# Fitting a helical minibinder to a phage tail tube protein

This site posed a problem of mixed chemistry. On this tail tube protein from an unclassified Caudoviricetes phage, aromatic and aliphatic side chains lie among polar and charged ones, spread over strands and loops. A binder has to cover nonpolar surface while giving any polar group it buries a substitute for water.

Nothing here was measured: the structures and outcomes are all model predictions.

Target sequence: MAQQRIDINSAGIYQPDSGLTYSFESTYTSDSTRTQDGVGHFTPMFTVEQLGYTATGIPVAEATKILRQIIKGKSFTLHYYSLYYGAWRDDTFYVGKGECEIGTLEDGGETLSSLKFNMTGVNPI

Starting binder, 72 residues: SSEELERLMSRALELIAEMAKYDPKLAIKMFERYMEMVEILSPEELEKFLRKFIEFLEAWVREAEAHHHHHQ

Folding the sequences together gives this model.
Amino acid sequence: MAQQRIDINSAGIYQPDSGLTYSFESTYTSDSTRTQDGVGHFTPMFTVEQLGYTATGIPVAEATKILRQIIKGKSFTLHYYSLYYGAWRDDTFYVGKGECEIGTLEDGGETLSSLKFNMTGVNPI
Amino acid sequence: SSEELERLMSRALELIAEMAKYDPKLAIKMFERYMEMVEILSPEELEKFLRKFIEFLEAWVREAEAHHHHHQ
């Protein structure tokens, strides 16, 4: 089988340097330590996946394609590997304010030194 | 449908209000998440989100209510 690739809105994108970083973002009970004692052993938490994209030396044309997808509608469909689900899947993500960093133009303006952005999942796990 | 979406939106707000009785700071965070999702999602995506969001809110309120009854 062909290797899976990361895409945004069903369109292939310039692949990140080393894949996507993976973490969780949980919304906390105000005092999880005390509620753990008083609410019981299973305190429900609202947890979403958070993935980080980093590409260095990316062609400007490729960076532009990505930017038009992640900024335009505020949310987008990402094709990614979910460590929580143990599979490649599609889900809805968005890039929060201040979560996109753009490097400098290099090589006569044809290459961007870096493009970095964090994507936050809409749907909880 | 727009009728289903309105029902889900109302239910989520009702549960956030119930959550506020036990943990008002968390209820504020859930309301902020709710408002952010209303802003950025299409109606179809919002309906999908709200079903999962409501499942979480109902589970949370159930656990909070169970703990409250143990103290009475």

Each design was made from the best one so far, called the reference, and compared with it. Edits always refer to the binder.

## 1. M37K, I40L and K52E

Introduced together, M37K, I40L and K52E gave a much lower predicted affinity. In the starting binder, M37 and I40 of helix 2 lay against the target's Y94, with M37 also reaching V122 and I40 reaching K74. K52, on helix 3, rested on the target's N123 and P124.

The variant could not be placed reliably, so its contacts were unknown. Putting lysine's charge against a tyrosine ring and a valine was a plausible cost, but the reshaped side chain at 40 or the charge reversal at 52 could also have contributed.

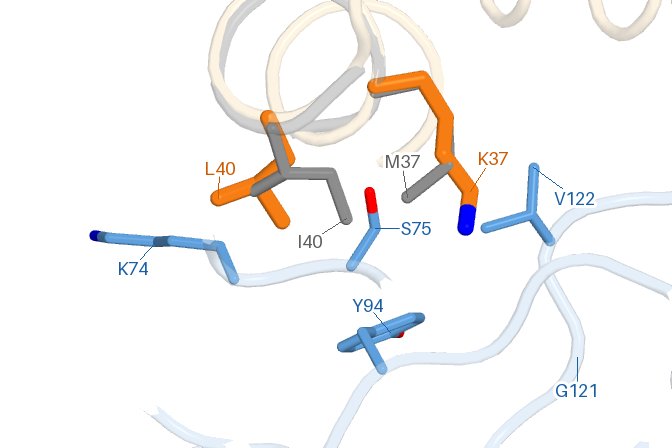
I40L and M37K overlaid on the reference pose near target K74, Y94 and V122, with old side chains in gray, new ones in orange and target residues in blue. The close-ups each come from a single predicted structure, whose polar contacts are dashed; the discussion ignores those that don't recur across predictions.

## 2. I40V and W60Y

Modeling suggested that, upon I40V and W60Y, the binder lost affinity for the target. Besides touching target K74 and Y94, I40 had hydrogen-bonded through its backbone to S75, while W60 on helix 3 had covered the target's loop residue P44. Both replacements were smaller and may have left nonpolar surface uncovered. The modeled pose was too uncertain to show whether either did.

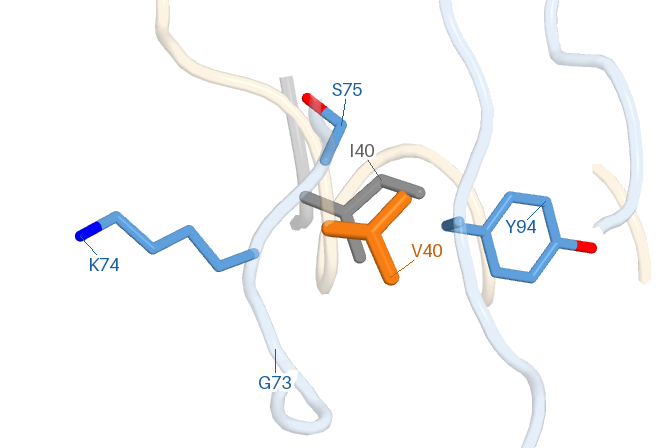
I40V beside target G73, K74, S75 and Y94.

## 3. K29M, E36R and L41N

K29M, E36R and L41N seemed, in the model, to diminish affinity sharply. K29 and E36 of helix 2 had touched target T27 and Y94, respectively, and L41, in the following loop, had sat against target V122. No dependable binding arrangement emerged. Asparagine is close to leucine in size, but its polar amide is a poor partner for valine, making L41N one suspect among three.

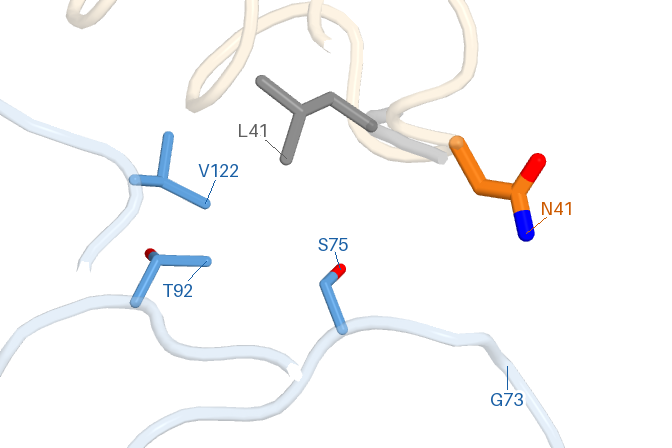
L41N overlaid on the reference pose, with target G73, S75, T92 and V122.

## 4. K52G

K52G on the binder sent predicted binding down relative to the reference. Lysine's long hydrocarbon stem had lain along target N123 and P124, whereas glycine kept no lasting contact. The binder's R33 gained a hydrogen bond to the backbone of target V122, apparently too little to compensate. Glycine also tends to destabilize helices, so the cost may have come from helix 3 itself as well as from lost packing.

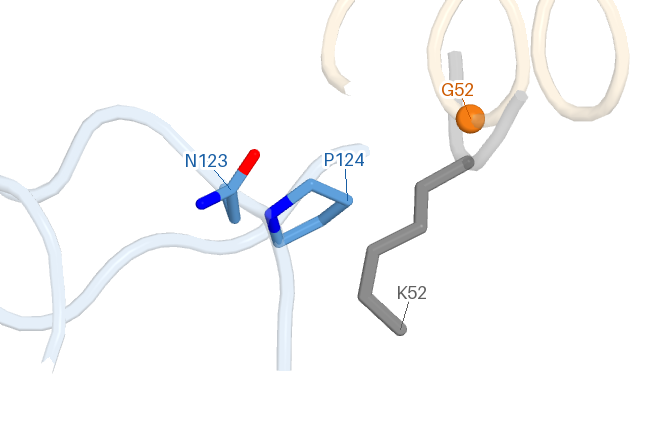
K52G next to target N123 and P124.

## 5. S2E, E36F and K52G

With S2E, E36F and K52G, predicted binding held about steady. G52 only grazed target P124, and position 2 on helix 1 stayed clear of the target. F36 lay against target Y94, as the glutamate had, and the binder's R33 gained a hydrogen bond to target T27.

Since K52G alone had hurt, the other two edits together appeared to offset it. E36F was the likelier contributor, because a phenyl ring offers tyrosine a broad nonpolar face, but it was not isolated. None of these edits was kept.

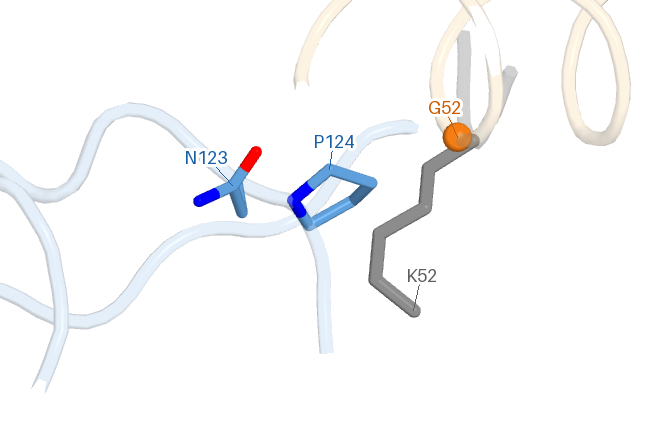
K52G with target N123 and P124.

## 6. A64D

Introduced into the binder, A64D left predicted affinity essentially unchanged. The alanine, late in helix 3, had made no regular contact, while aspartate formed a salt bridge with target R34. Ion pairs at an interface's edge compete with water, and aspartate favors helices less than alanine does, which may explain the lack of a net gain. The starting binder remained the reference.

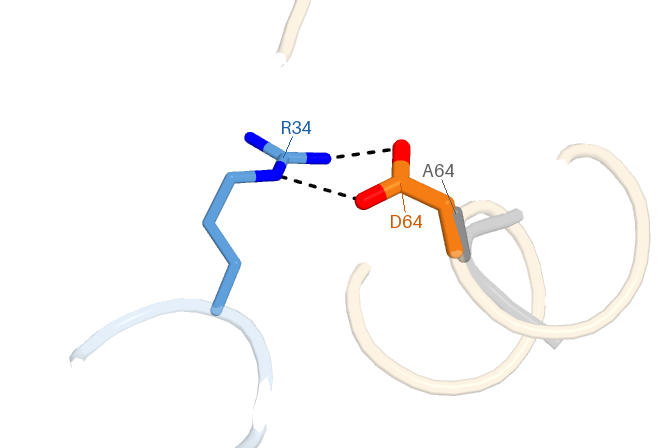
A64D and target R34.

## 7. M35E

Modeling suggested that, upon M35E, the binder gained affinity for the target. Neither side chain at this helix 2 position engaged the target, and the binder's K52 even lost its contact with target N123, so the contacts did not explain the gain. Glutamate may simply have suited a position away from the interface better than a greasy methionine. M35E was carried forward in the new reference.

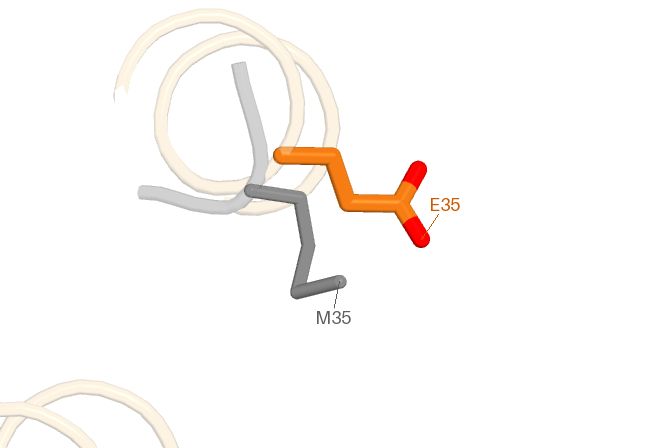
M35E, with no target residue close enough to be drawn.

## 8. S42N, F53L and H67Y

S42N, F53L and H67Y seemed to enhance the computed affinity. Position 42, in the loop before helix 3, stayed off the target. On helix 3, L53 kept the phenylalanine's contact with target F46, so an aromatic ring was not required there. H67 had by now been touching and hydrogen-bonding to target H41, and Y67 gave that up.

Elsewhere, K52 regained target N123, L26 left target T29, and I40 lost its backbone hydrogen bond to target S75. These mixed changes offered no clear explanation and singled out no edit. All three edits joined the reference.

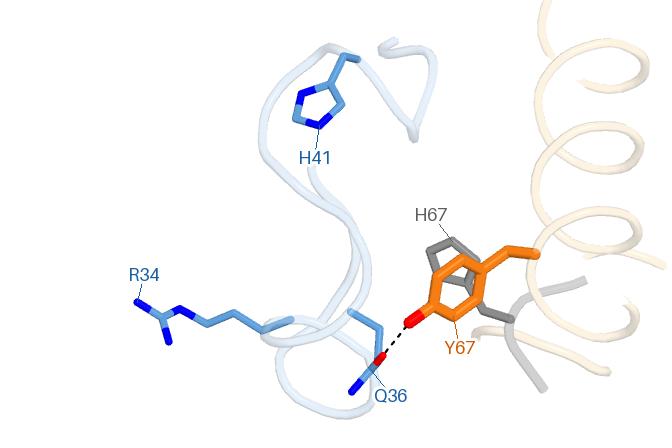
H67Y near target R34, Q36 and H41.

## 9. F56W

F56W on the binder brought predicted binding far below the reference. F56, in the middle of helix 3, had nestled against target P44, M45 and F46. Tryptophan kept those partners and added a hydrogen bond to the M45 backbone, so the contacts alone did not account for the drop. The bulkier indole may have strained a fit that already suited a phenyl ring.

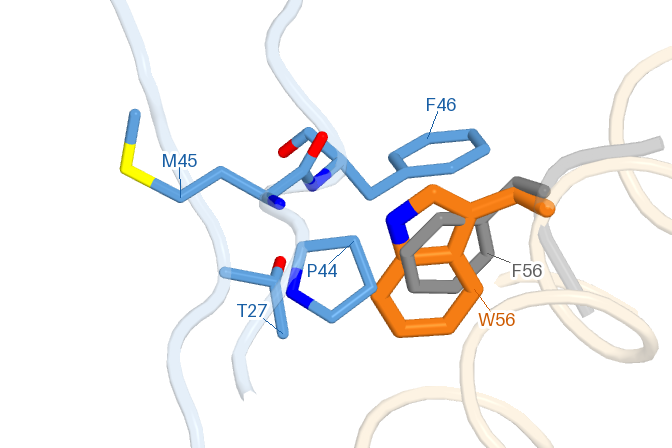
F56W among target T27, P44, M45 and F46.

## 10. I40L, L41Y and E45R

With I40L, L41Y and E45R, predicted binding weakened greatly, and the model found no convincing pose. These edits clustered around the turn from helix 2 into helix 3. There, I40 had touched target K74 and Y94, L41 had touched V122, and E45 had hydrogen-bonded to S75.

Leucine moved the branch point, tyrosine added bulk, and arginine replaced a hydrogen-bond acceptor with a positively charged donor. Any of these could have upset this corner of the interface.

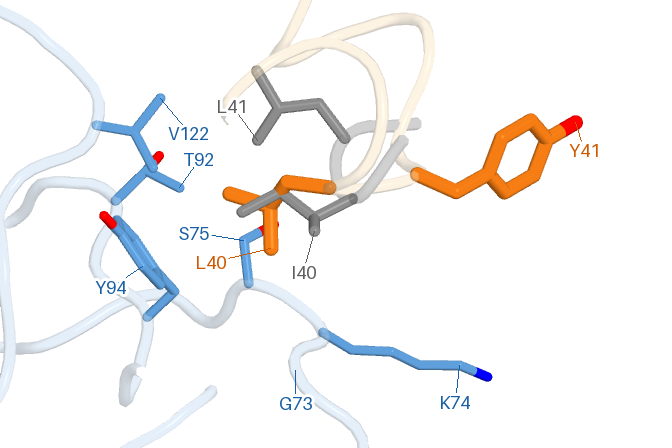
I40L and L41Y with target K74, S75, Y94 and V122.

## 11. E44K and R62E

Introduced into the binder, E44K and R62E compromised the predicted affinity. Neither helix 3 position had a persistent target contact before or after, leaving no direct explanation. Helices generally favor negative charge near their N-terminus and positive charge near their C-terminus. Both edits went against that preference, so a less stable helix was one possibility.

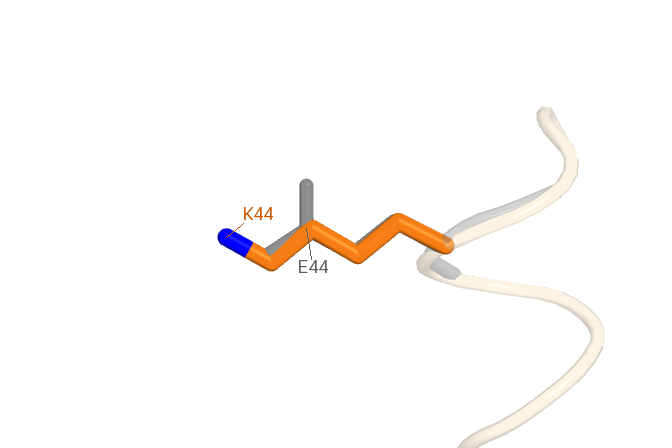
E44K, with no target residue within drawing distance.

## 12. M30R

Modeling suggested that, upon M30R, the binder lost much of its affinity. In the reference, M30 on helix 2 lay against the target's strand residue F46. With arginine, the complex could no longer be modeled with confidence. A flexible, neutral methionine can mold itself to an aromatic ring, whereas arginine probably brought a charge where it could not be well hydrated or paired.

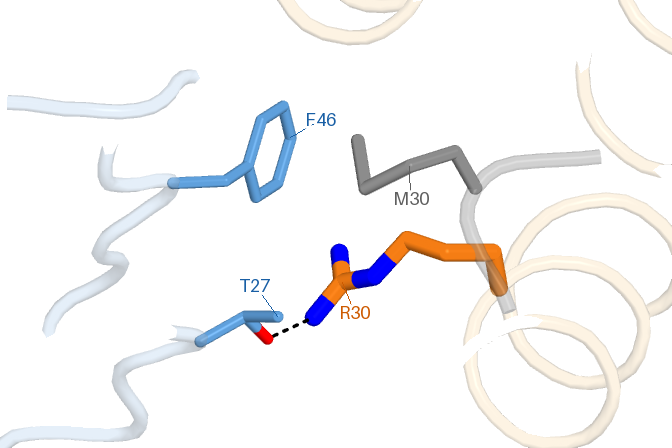
M30R near target T27 and F46.

## 13. R33L

R33L seemed to diminish the modeled affinity severely. One helical turn beyond M30, R33 also touched target F46. Leucine preserved that contact, although the binder's K52 slipped off target N123. These small changes hardly explained so large a loss. Arginine's reach, or the ability of its flat, charged tip to interact with aromatic rings, may have mattered. A nonpolar neighbor evidently did not guarantee that a nonpolar replacement would fare better.

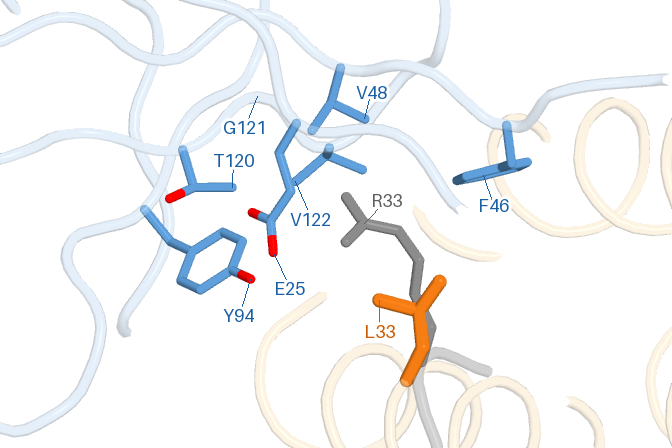
R33L with target residues including E25, F46, V48, Y94 and V122.

## 14. M37A

M37A on the binder put predicted binding far down against the reference. This helix 2 methionine had spanned target Y94 and V122, and the alanine variant had no trustworthy pose. Alanine suits helices well, so the likely cause was a gap left between those target side chains. Together with the result of design 1, which included M37K, this suggested a need for both length and nonpolar character.

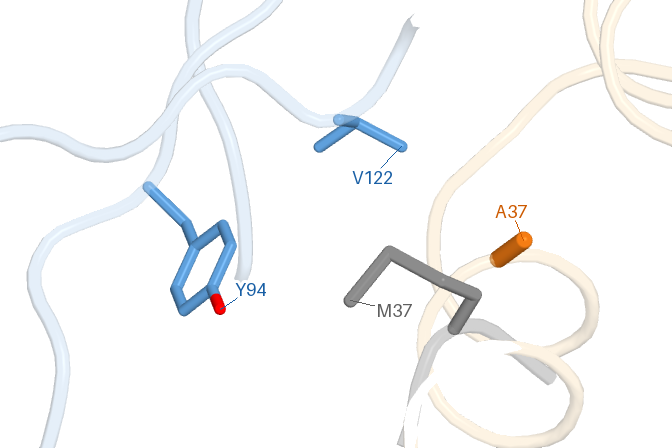
M37A beside target Y94 and V122.

## 15. I40V

With I40V alone, predicted binding weakened drastically. At the end of helix 2, valine still touched target Y94, but it exchanged K74 for G73 and restored the backbone hydrogen bond to S75. Farther away, the binder's D23 lost its hydrogen bonds to target S30, and R33 came off target F46.

Removing a single carbon may therefore have shifted how the whole binder sat. Every design with valine or leucine here had fared worse, consistent with a preference for isoleucine's shape, though leucine was never tried alone.

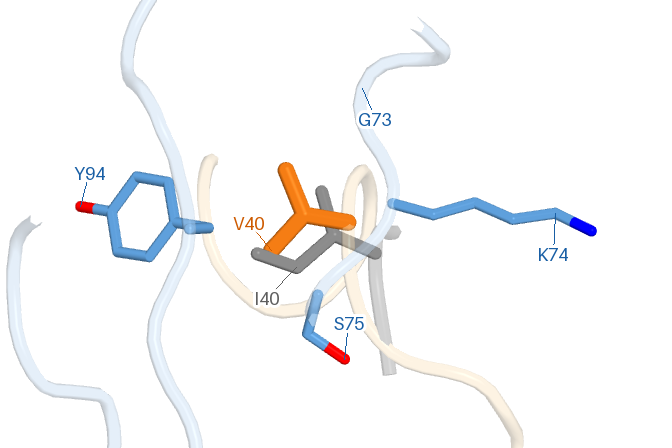
I40V with target G73, K74, S75 and Y94.

## 16. I28M and E36F

Introduced into the binder, I28M and E36F gave an improved predicted affinity. Both lay on helix 2, but position 28 stayed off the target before and after. F36 replaced a carboxylate-bearing side chain with an aromatic one against target Y94. A better match between the rings would fit both this result and design 5, although an indirect contribution from I28M could not be excluded. Both edits were kept.

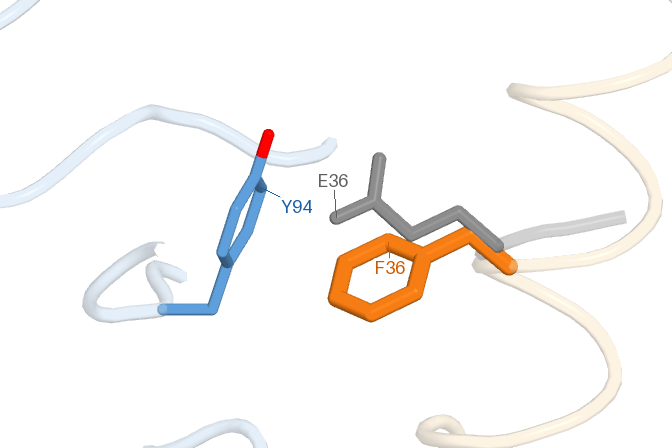
E36F against target Y94.

## What the predictions favor

Design 16 was the best overall, carrying I28M, M35E, E36F, S42N, F53L and H67Y. It had a confidently modeled interface and was predicted to bind far better than the starting binder.

Final binder: SSEELERLMSRALELIAEMAKYDPKLAMKMFERYEFMVEILNPEELEKFLRKLIEFLEAWVREAEAYHHHHQ

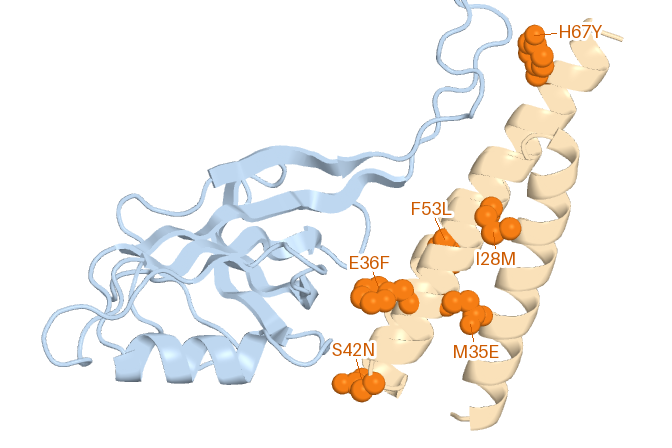
The final complex, with the target in pale blue, the binder in pale orange and side chains that differ from the start as orange spheres.

The predictions favor close packing on two target patches. Around Y94 and V122, they favor a long nonpolar side chain at binder position 37 and isoleucine at 40. Phenylalanine at 36 and leucine at 41 also appear suitable, although those positions were only edited alongside others. Around target P44, M45 and F46, they favor methionine at 30, arginine at 33 and a phenyl-sized ring at 56, with leucine acceptable at 53.

At the margins, the best model keeps binder K52 along target N123 and P124, hydrogen bonds from D23 to target S30 and from E45 to target S75, and a salt bridge from K48 to target D91. Of these binder positions, only 52 was edited alone.

The models argue against shrinking binder positions 37 or 40, enlarging 56, putting arginine at 30, or replacing R33 with leucine. An extra hydrogen bond or salt bridge did not by itself improve predicted binding, while edits away from the target moved it in both directions, so the binder's noncontacting positions deserve attention too.